Designing a minibinder against an LLM class flavin-dependent oxidoreductase

The starting design was an 80-residue minibinder that laid a helix and a strand against an LLM class flavin-dependent oxidoreductase from Actinomycetes, possibly a single domain of the enzyme. All structures and binding effects here were computed, not measured.

Target: MRLGFLTHVQGRGDDPARIYRDAQELFVVADELGFDVGWVAQHHVPLGGGGLPSPWTFLAYAAARTKRIRLGTAITVLPLEDPIRLAEDVSVVDTLSGGRVELGVGVEGALRRFHSFYGHPDQIVTELRRERLPDPKHREHENE

Starting binder: EPIIVTVKDSDGNETVYELEVEEDEDGDLVVDIEEISSDDDDDDIEALLEAILKVIEANGEFDEVNMKFGGDDITVFIER

The predicted pose of the binder on its target:
């Protein structure tokens, strides 16, 4: 049994710096209170009010401010990511955090989670290619 | 049926939350939490999370608690 949270990292028409600061404090306080995992949603917001387009840079910052809480996505928008670049970023955060990452990707209404990789980005690339999601915008160019 | 939870910090400041228990589409119990009063002028994520922990300790049968903080939608969940 795990206690966790999901934040969309958003705010009411506000200062993006405050929105990110508040979401970071959520991670810090939850870590101190014994939460097992914190998840962020990836979202590309065209308007004010927040949204987190770059979850792994955000989680790198949270990793430095926390000790035990696991750091994850629910979900990384896999069709928008190059799998090699994603694997490299996740691997760096996993290494810096001492193995605390949870990489969640969505596949047609199902969540797939990958736990700590301990600095093995080739393992992440392999798993991401197995879990490739359909992406209507990229389907024409990545025909397999 | 709303549930009222009062959290006191170490300085004696009180924050009061209202919790409403609902069922989602799958029949799982979901708790929605909102702050209804506070002695402190600032939003306090520690008080909010402590209120959620009190609810979980008192009643461990629900799977998630939805809350709002600073305009963000945050879901606290229990994975079983």
């Amino acid at each position: 049994m795990r206690l966790g949270f999901l934040t969309h990292v958003q705010g009411r028409g506000d200062d993006p710096a405050r929105i990110y600061r508040d979401a970071q404090e959520l991670f810090v306080v939850a870590d101190e209170l014994g939460f097992d995992v914190g998840w962020v949603a990836q979202h590309h917001v065209p308007l004010g009010g927040g949204g987190l387009p770059s979850p792994w840079t955000f989680l790198a910052y949270a990793a430095a401010r926390t000790k035990r809480i696991r750091l994850g996505t629910a979900i990384t928008v896999l069709p928008l990511e190059d799998p090699i670049r994603l694997a490299e970023d996740v691997s760096v955060v996993d290494t810096l955090s001492g193995g605390r990452v949870e990489l969640g990707v969505g596949v047609e209404g199902a969540l797939r989670r990958f736990h700590s990789f301990y600095g093995h980005p080739d393992q992440i690339v392999t798993e991401l290619r197995r879990e490739r999601l359909p992406d209507p915008k990229h389907r024409e160019h990545e025909n397999e | 049926e709303p549930i009222i939870v009062t959290v006191k910090d170490s300085d004696g400041n009180e924050t009061v939350y209202e919790l409403e228990v609902e069922e989602d589409e799958d029949g799982d119990l979901v708790v929605d939490i909102e702050e209804i009063s506070s002695d402190d002028d600032d939003d306090d994520i520690e008080a909010l999370l402590e209120a959620i922990l009190k609810v979980i300790e008192a009643n461990g049968e629900f799977d998630e608690v939805n809350m709002k903080f600073g305009g963000d939608d945050i879901t606290v969940f229990i994975e079983r």

The binder's fifth strand paired with a target strand, Thr75, Phe77 and Glu79 making backbone hydrogen bonds to target Leu6, Gly4 and Arg2, respectively. Alongside it, binder helix residues Ile45, Glu46, Leu49, Glu50 and Leu53 covered a hydrophobic patch formed by target Leu26, Val29, Ala30, Leu33 and Phe35. Every mutation below was in the binder, and each candidate was built from and compared with the current lead, initially this design.

1. When introduced into this binder, Ile45Thr + Arg80Phe was predicted to impair binding. Ile45 had rested on target Leu26 and Val29, while Arg80 only grazed target Met1. A smaller, polar threonine may have suited that hydrophobic surface poorly, but the candidate could not be placed reliably on the target, so its contacts were unknown.

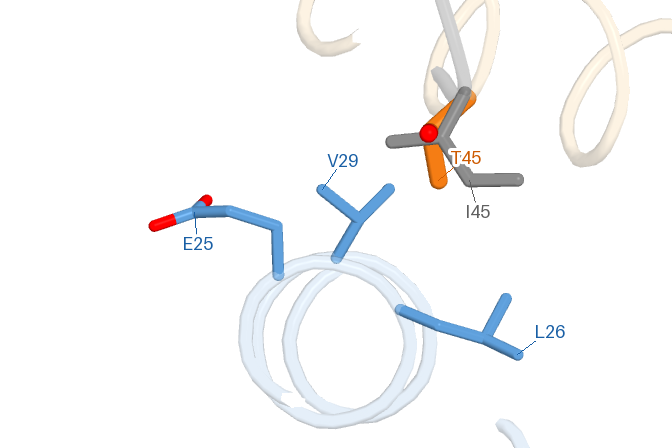
Ile45Thr near target Glu25, Leu26 and Val29, with the old side chain gray, the new one orange and target residues blue. Here and below, any dashes link polar atoms that lie close in one sampled model; the text follows the consensus of the predictions, so the two can differ.

2. The Ser10Lys + Thr15Ser + Ile52Val variant showed essentially unchanged predicted binding. None of these positions engaged the target consistently before or after, which probably explained the tolerance. Binder Ile74 picked up target Phe5 without evident benefit, and the starting design stayed.

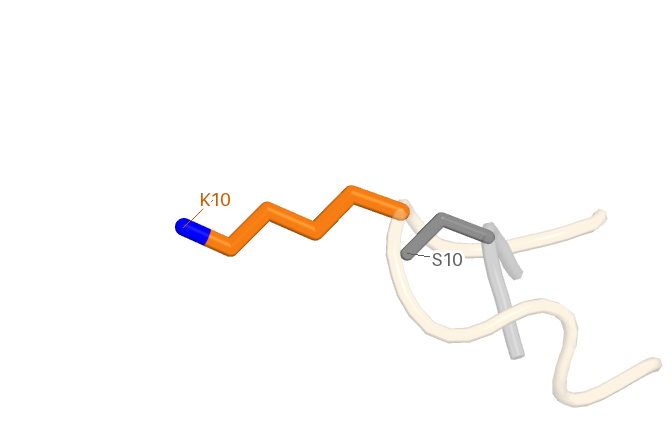
Ser10Lys, with no target residue close enough to be drawn.

3. The computed consequence of Glu50Pro + Asp73Glu + Ile78Leu was weakened binding. Pro50 still met target Leu33, Leu78 added target Leu3 to Met1, and position 73 traded its hydrogen bond to target Gln10 for backbone pairing with His8. However, binder Ile45 lost target Val29 and binder Phe69 lost target Asp22. Proline, lacking a backbone NH, may have distorted the helix.

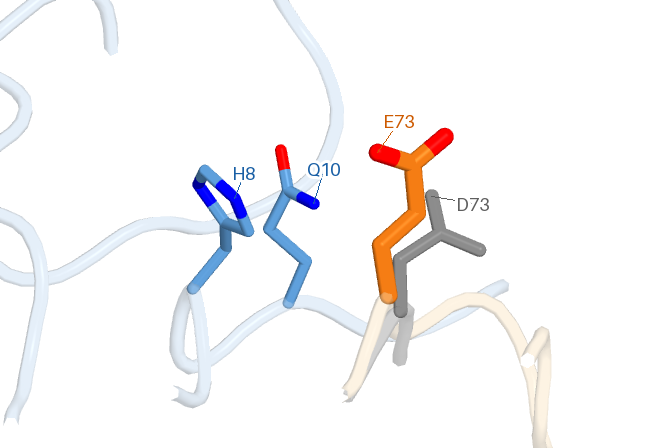
Asp73Glu beside target His8 and Gln10.

4. Under Glu50Leu + Glu64Ile + Asp72Leu, predicted affinity went up. Asp72 had hydrogen-bonded to target Thr7 and the backbone of Val9 and Gln10; leucine instead nestled against target Val9, Asp22 and Ala23, while binder Asp73 switched from Gln10 to Thr7. Leu50 kept the contact with target Leu33, and position 64 stayed off the interface. Replacing carboxylates with hydrocarbon beside nonpolar groups plausibly helped, though no single mutation could be credited. This became the current lead.

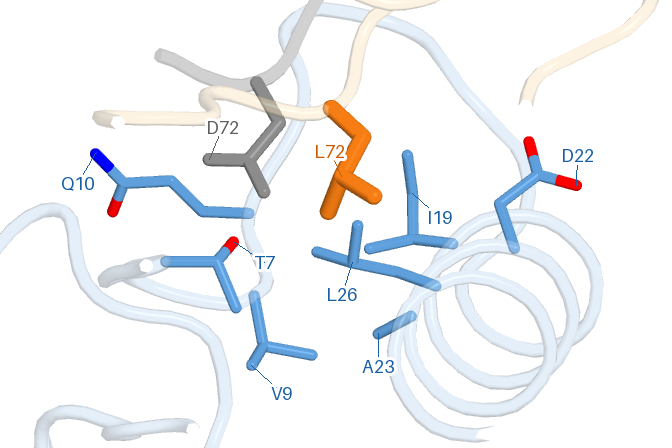
Asp72Leu among target Thr7, Val9, Gln10, Ile19, Asp22, Ala23 and Leu26.

5. Ile52Val + Lys54Ser was probably a neutral change, judging by the prediction. Both positions belonged to the binding helix, yet neither held a lasting target contact in either form. Neighboring Leu53 gained target Leu33, but the mutations were not retained.

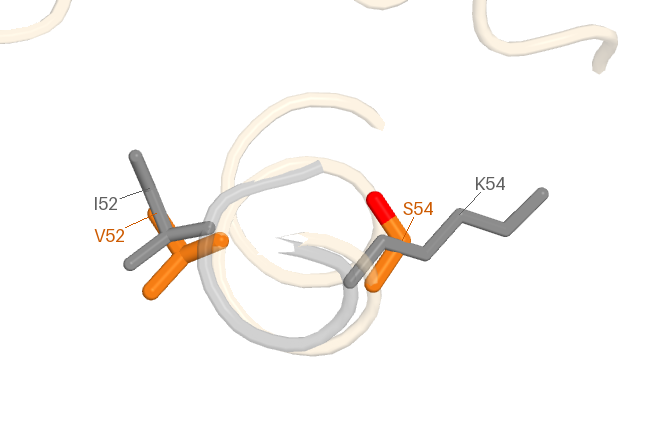
Ile52Val + Lys54Ser, with no target residue within drawing range.

6. The modelled interface after Glu46Asp + Ile78Ala was much less stable. Glu46 had reached target Val29 and Leu33, whereas the shorter aspartate reached neither; Ala78 still touched target Met1, with less surface to offer. Binder Ile45 and Leu49 both lost target Leu26, Leu49 also lost Ala30, and binder Phe69 spread onto target Glu25, Leu26 and Val29. I read this as the helix slipping from its seat.

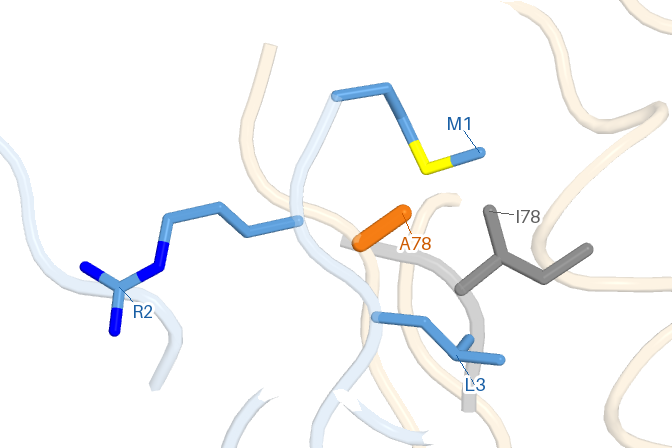
Ile78Ala beside target Met1, Arg2 and Leu3.

7. Introducing Ile45Val + Leu50Met + Glu79Gln impaired predicted binding. Val45 kept target Leu26 and Val29 and added Glu25, and Met50 stayed on target Leu33. Gln79 preserved the backbone pairing but, being neutral, gave up the salt bridges to target Arg2 and Arg113. That was a likely cost, although binder Leu53 also lost target Leu3 and binder Asp73 loosened its hold on target Thr7.

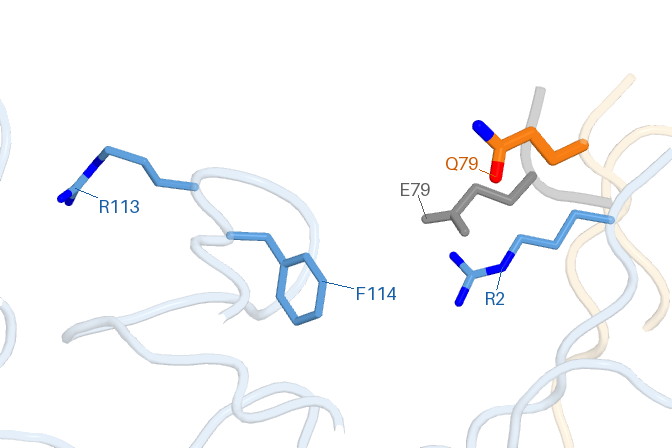
Glu79Gln near target Arg2, Arg113 and Phe114.

8. The Leu49Ala + Leu50Val + Phe69Leu variant showed far poorer computed binding. Leu49 had sat amid target Leu26, Ala30, Leu33 and Phe35, while alanine met only Val29. Val50 fell away from target Leu33, Leu69 from target Asp22, and the unmutated Leu53 from target Leu3 and Phe35. Shrinking these side chains together presumably hollowed out the interface.

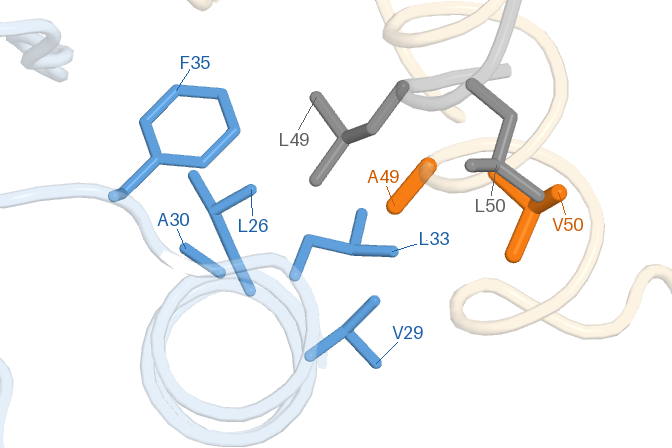
Leu49Ala + Leu50Val facing target Leu26, Val29, Ala30, Leu33 and Phe35.

9. Leu53Phe + Phe69Ser resulted in weaker predicted binding. Despite its size, Phe53 kept target Leu3 but lost Phe35, suggesting that a flat ring fitted here less well than leucine. Ser69 merely brushed target Asp22, against which the phenylalanine had packed. Either change could have been responsible.

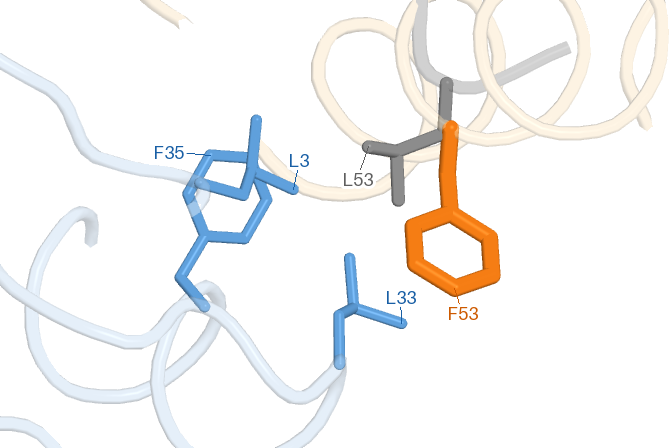
Leu53Phe beside target Leu3, Leu33 and Phe35.

10. With Leu72Phe + Asp73Val + Arg80Glu, expected affinity dropped sharply. Leu72 had fitted against target Val9, Asp22 and Ala23, Asp73 had hydrogen-bonded to target Thr7 and His8, and Arg80 had hardly met target Met1. Phenylalanine may have been too bulky, and valine cannot form side-chain hydrogen bonds, but no trustworthy binding arrangement emerged to check either idea.

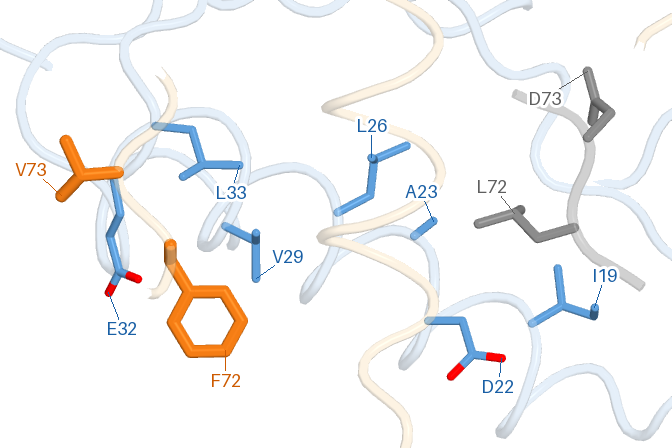
Leu72Phe + Asp73Val laid onto the earlier design's pose, with target Ile19, Asp22, Ala23, Leu26, Val29, Glu32 and Leu33.

11. Val65Ile + Phe69Tyr + Asp73Glu probably made a better binder, according to the calculations. Tyr69 kept target Asp22 and extended to Glu25, an acidic edge that might suit a hydroxyl-bearing ring. Glu73 retained only the backbone hydrogen bond to target Thr7, so the aspartate's other contacts appeared dispensable. Position 65 remained clear of the target, while binder Phe77 gained target Leu6 and binder Leu53 lost target Leu3. All three mutations passed into the current lead.

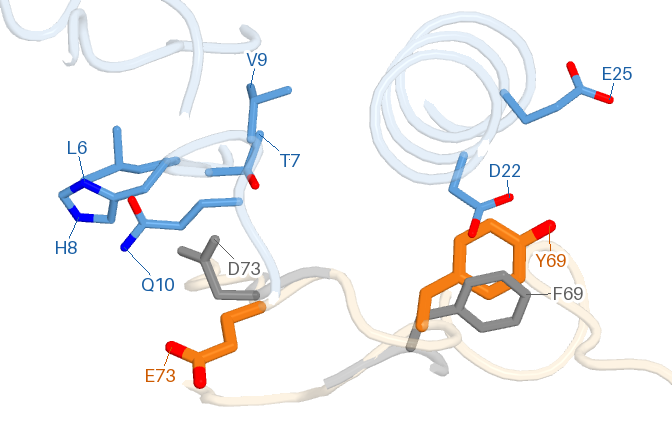
Asp73Glu + Phe69Tyr with target Leu6, Thr7, His8, Val9, Gln10, Asp22 and Glu25.

12. After Glu46Gln + Ile78Val + Arg80Glu, the predicted interface was far less stable. The contacts did not explain this: Gln46 stayed on target Val29, Val78 stayed on target Met1, and position 80 still only skimmed Met1. Reduced bulk at 78 or the altered charges might have contributed.

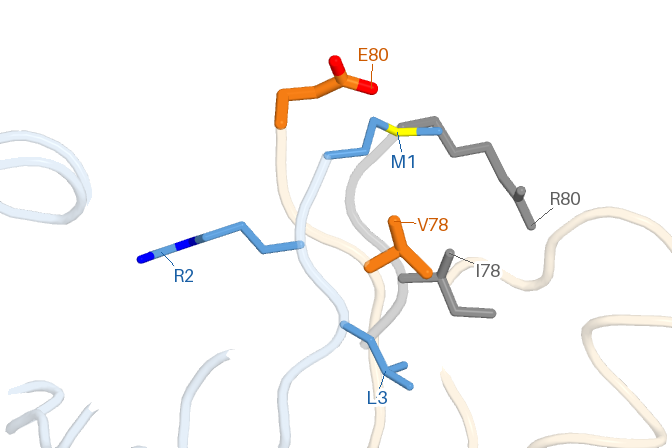
Ile78Val + Arg80Glu near target Met1, Arg2 and Leu3.

13. Placed in the current lead, Glu73Ser + Val76Leu was computed to impair binding. Ser73 preserved the backbone hydrogen bond to target Thr7, and Leu76 added target Phe5 to its Phe35 contact, so the contacts offered no clear cause. Valine generally favors strands more than leucine does, which may have mattered in this paired segment.

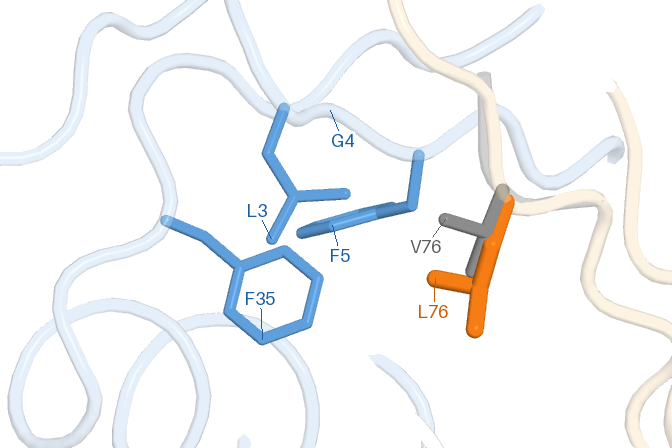
Val76Leu beside target Leu3, Gly4, Phe5 and Phe35.

14. The Ile45Met + Leu48Tyr variant showed better predicted binding. Met45 kept target Leu26 and Val29 and reached Glu25, while position 48 made no persistent contact. Binder Phe77 exchanged target Leu6 for Val37. Valine at 45 had also reached Glu25, in a candidate that fared worse, so any benefit may have come from methionine's flexible fit or indirectly from Tyr48. The pair was carried forward.

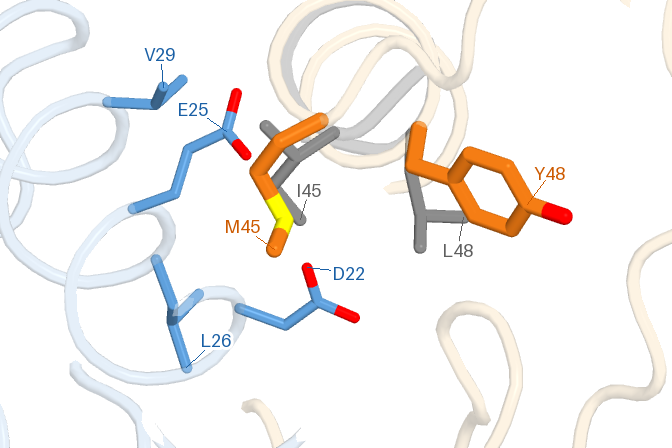
Ile45Met + Leu48Tyr near target Asp22, Glu25, Leu26 and Val29.

15. The modelled effect of Leu49Ala + Glu73Gln was greatly weakened binding, with no dependable placement on the target. Leu49 had spanned target Leu26, Val29, Ala30, Leu33 and Phe35, and Glu73 had bonded through its backbone to target Thr7 and Gln10. Glutamine could in principle have kept those bonds, so I suspected the lost leucine, as in candidate 8.

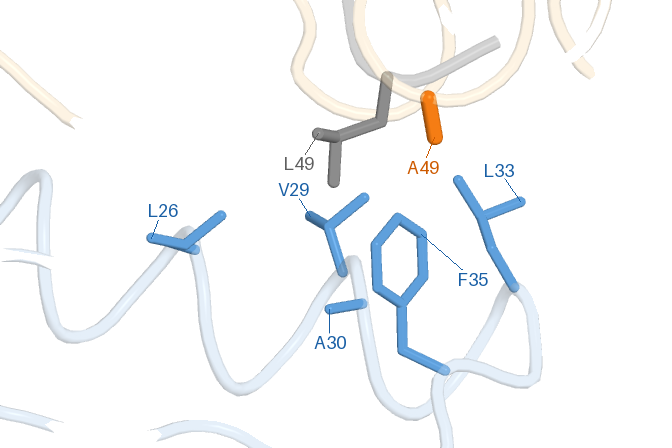
Leu49Ala laid onto the earlier design's pose, facing target Leu26, Val29, Ala30, Leu33 and Phe35.

16. Under Asp9Asn + Asp63Pro, computed affinity rose. Neither position engaged the target before or after, but binder Leu53 and Ile78 gained target Leu3, and binder Phe77 returned from target Val37 to Leu6. Any explanation had to be indirect: proline may have stiffened its loop, or removing negative charge may have helped this very acidic binder. This became the current lead.

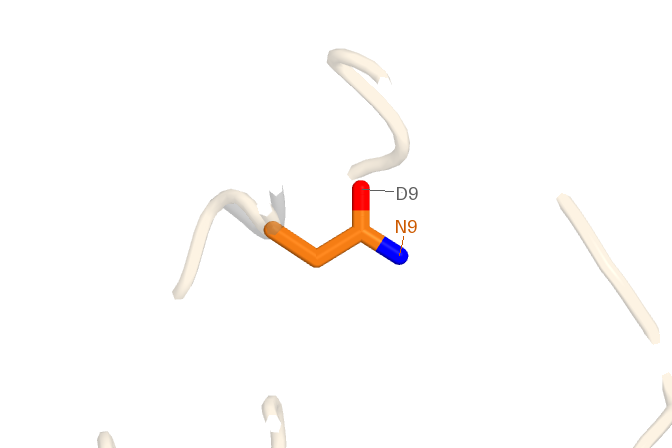
Asp9Asn, with no target residue near enough to appear.

17. Leu50Phe + Glu79Asp was predicted to give a much worse binder. Phe50 scarcely met target Leu33, on which leucine had rested, and binder Leu53 shifted from target Leu3 to Leu33. Asp79 kept the backbone pairing and salt bridge with target Arg2 but lost the hydrogen bond to target Trp39. Charge alone therefore seemed insufficient if reach at 79 and fit at 50 were compromised.

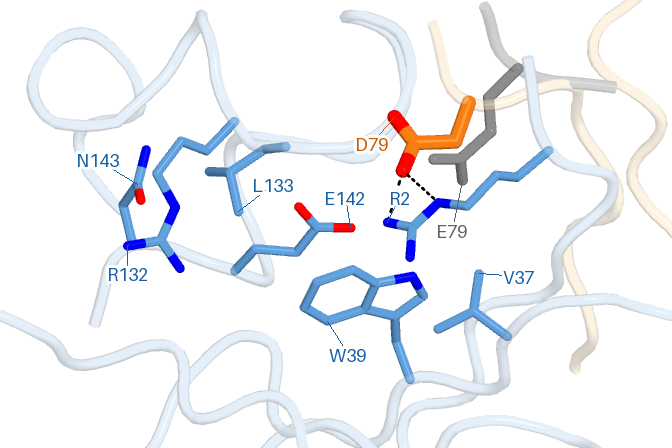
Glu79Asp with target Arg2, Val37, Trp39, Arg132, Leu133, Glu142 and Asn143.

18. The interface after Leu50Tyr + Phe77Gln was expected to be far less stable. Like phenylalanine, Tyr50 made only glancing contact with target Leu33. Gln77 held the backbone bond to target Gly4 but lost the ring's packing against Gly4, Phe5, Leu6 and Trp39, and binder Glu79 lost its hydrogen bond to Trp39. Glycine leaves space above a strand, which an aromatic ring probably filled better.

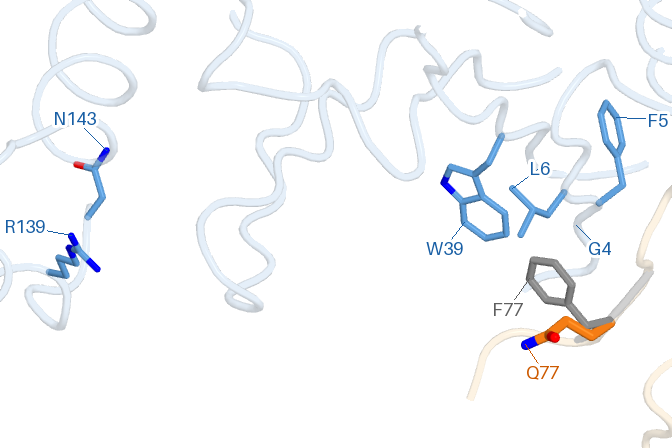
Phe77Gln with target Gly4, Phe5, Leu6, Trp39, Arg139 and Asn143.

The best design overall was candidate 16, with a confidently modelled interface and predicted binding far better than at the start. It carried Asp9Asn + Ile45Met + Leu48Tyr + Glu50Leu + Asp63Pro + Glu64Ile + Val65Ile + Phe69Tyr + Asp72Leu + Asp73Glu.

Final binder: EPIIVTVKNSDGNETVYELEVEEDEDGDLVVDIEEISSDDDDDDMEAYLLAILKVIEANGEFPIINMKYGGLEITVFIER

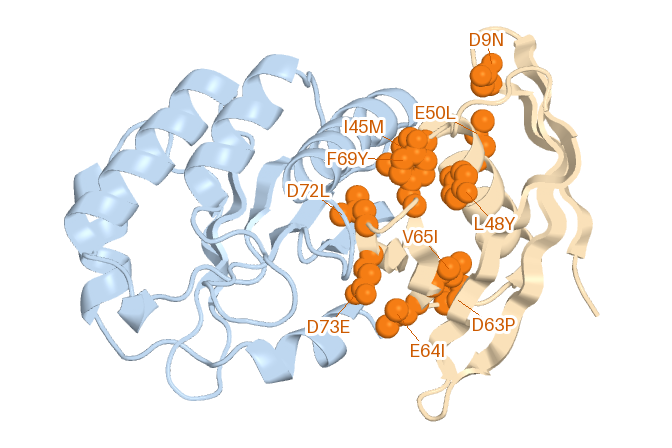
The whole final complex, with the target pale blue, the binder pale orange and side chains that differ from the start as orange spheres.

Because mutations came in groups, individual preferences remained inferences. The predictions favored a binder strand paired with target Arg2, Gly4 and Leu6, carrying a strand-forming valine at 76, an aromatic ring at 77 toward target Trp39, isoleucine at 78 against Met1 and Leu3, and glutamate at 79 to reach Arg2 and Trp39. At the strand's other end, they favored leucine at 72 among target Val9, Ile19, Asp22 and Ala23, a backbone bond from Glu73 to target Thr7, and tyrosine at 69 over target Asp22.

On the binder helix, they favored leucine at 49 in the center of the target patch from Leu26 to Phe35, flanked by leucines at 50 and 53, methionine at 45 and glutamate at 46. The changes to avoid, by these predictions, were shrinking the side chains at 46, 49, 69 or 78, putting aromatic rings at 50, 53 or 72, placing proline in the helix, making 45 or 77 polar, and shortening or neutralizing Glu79.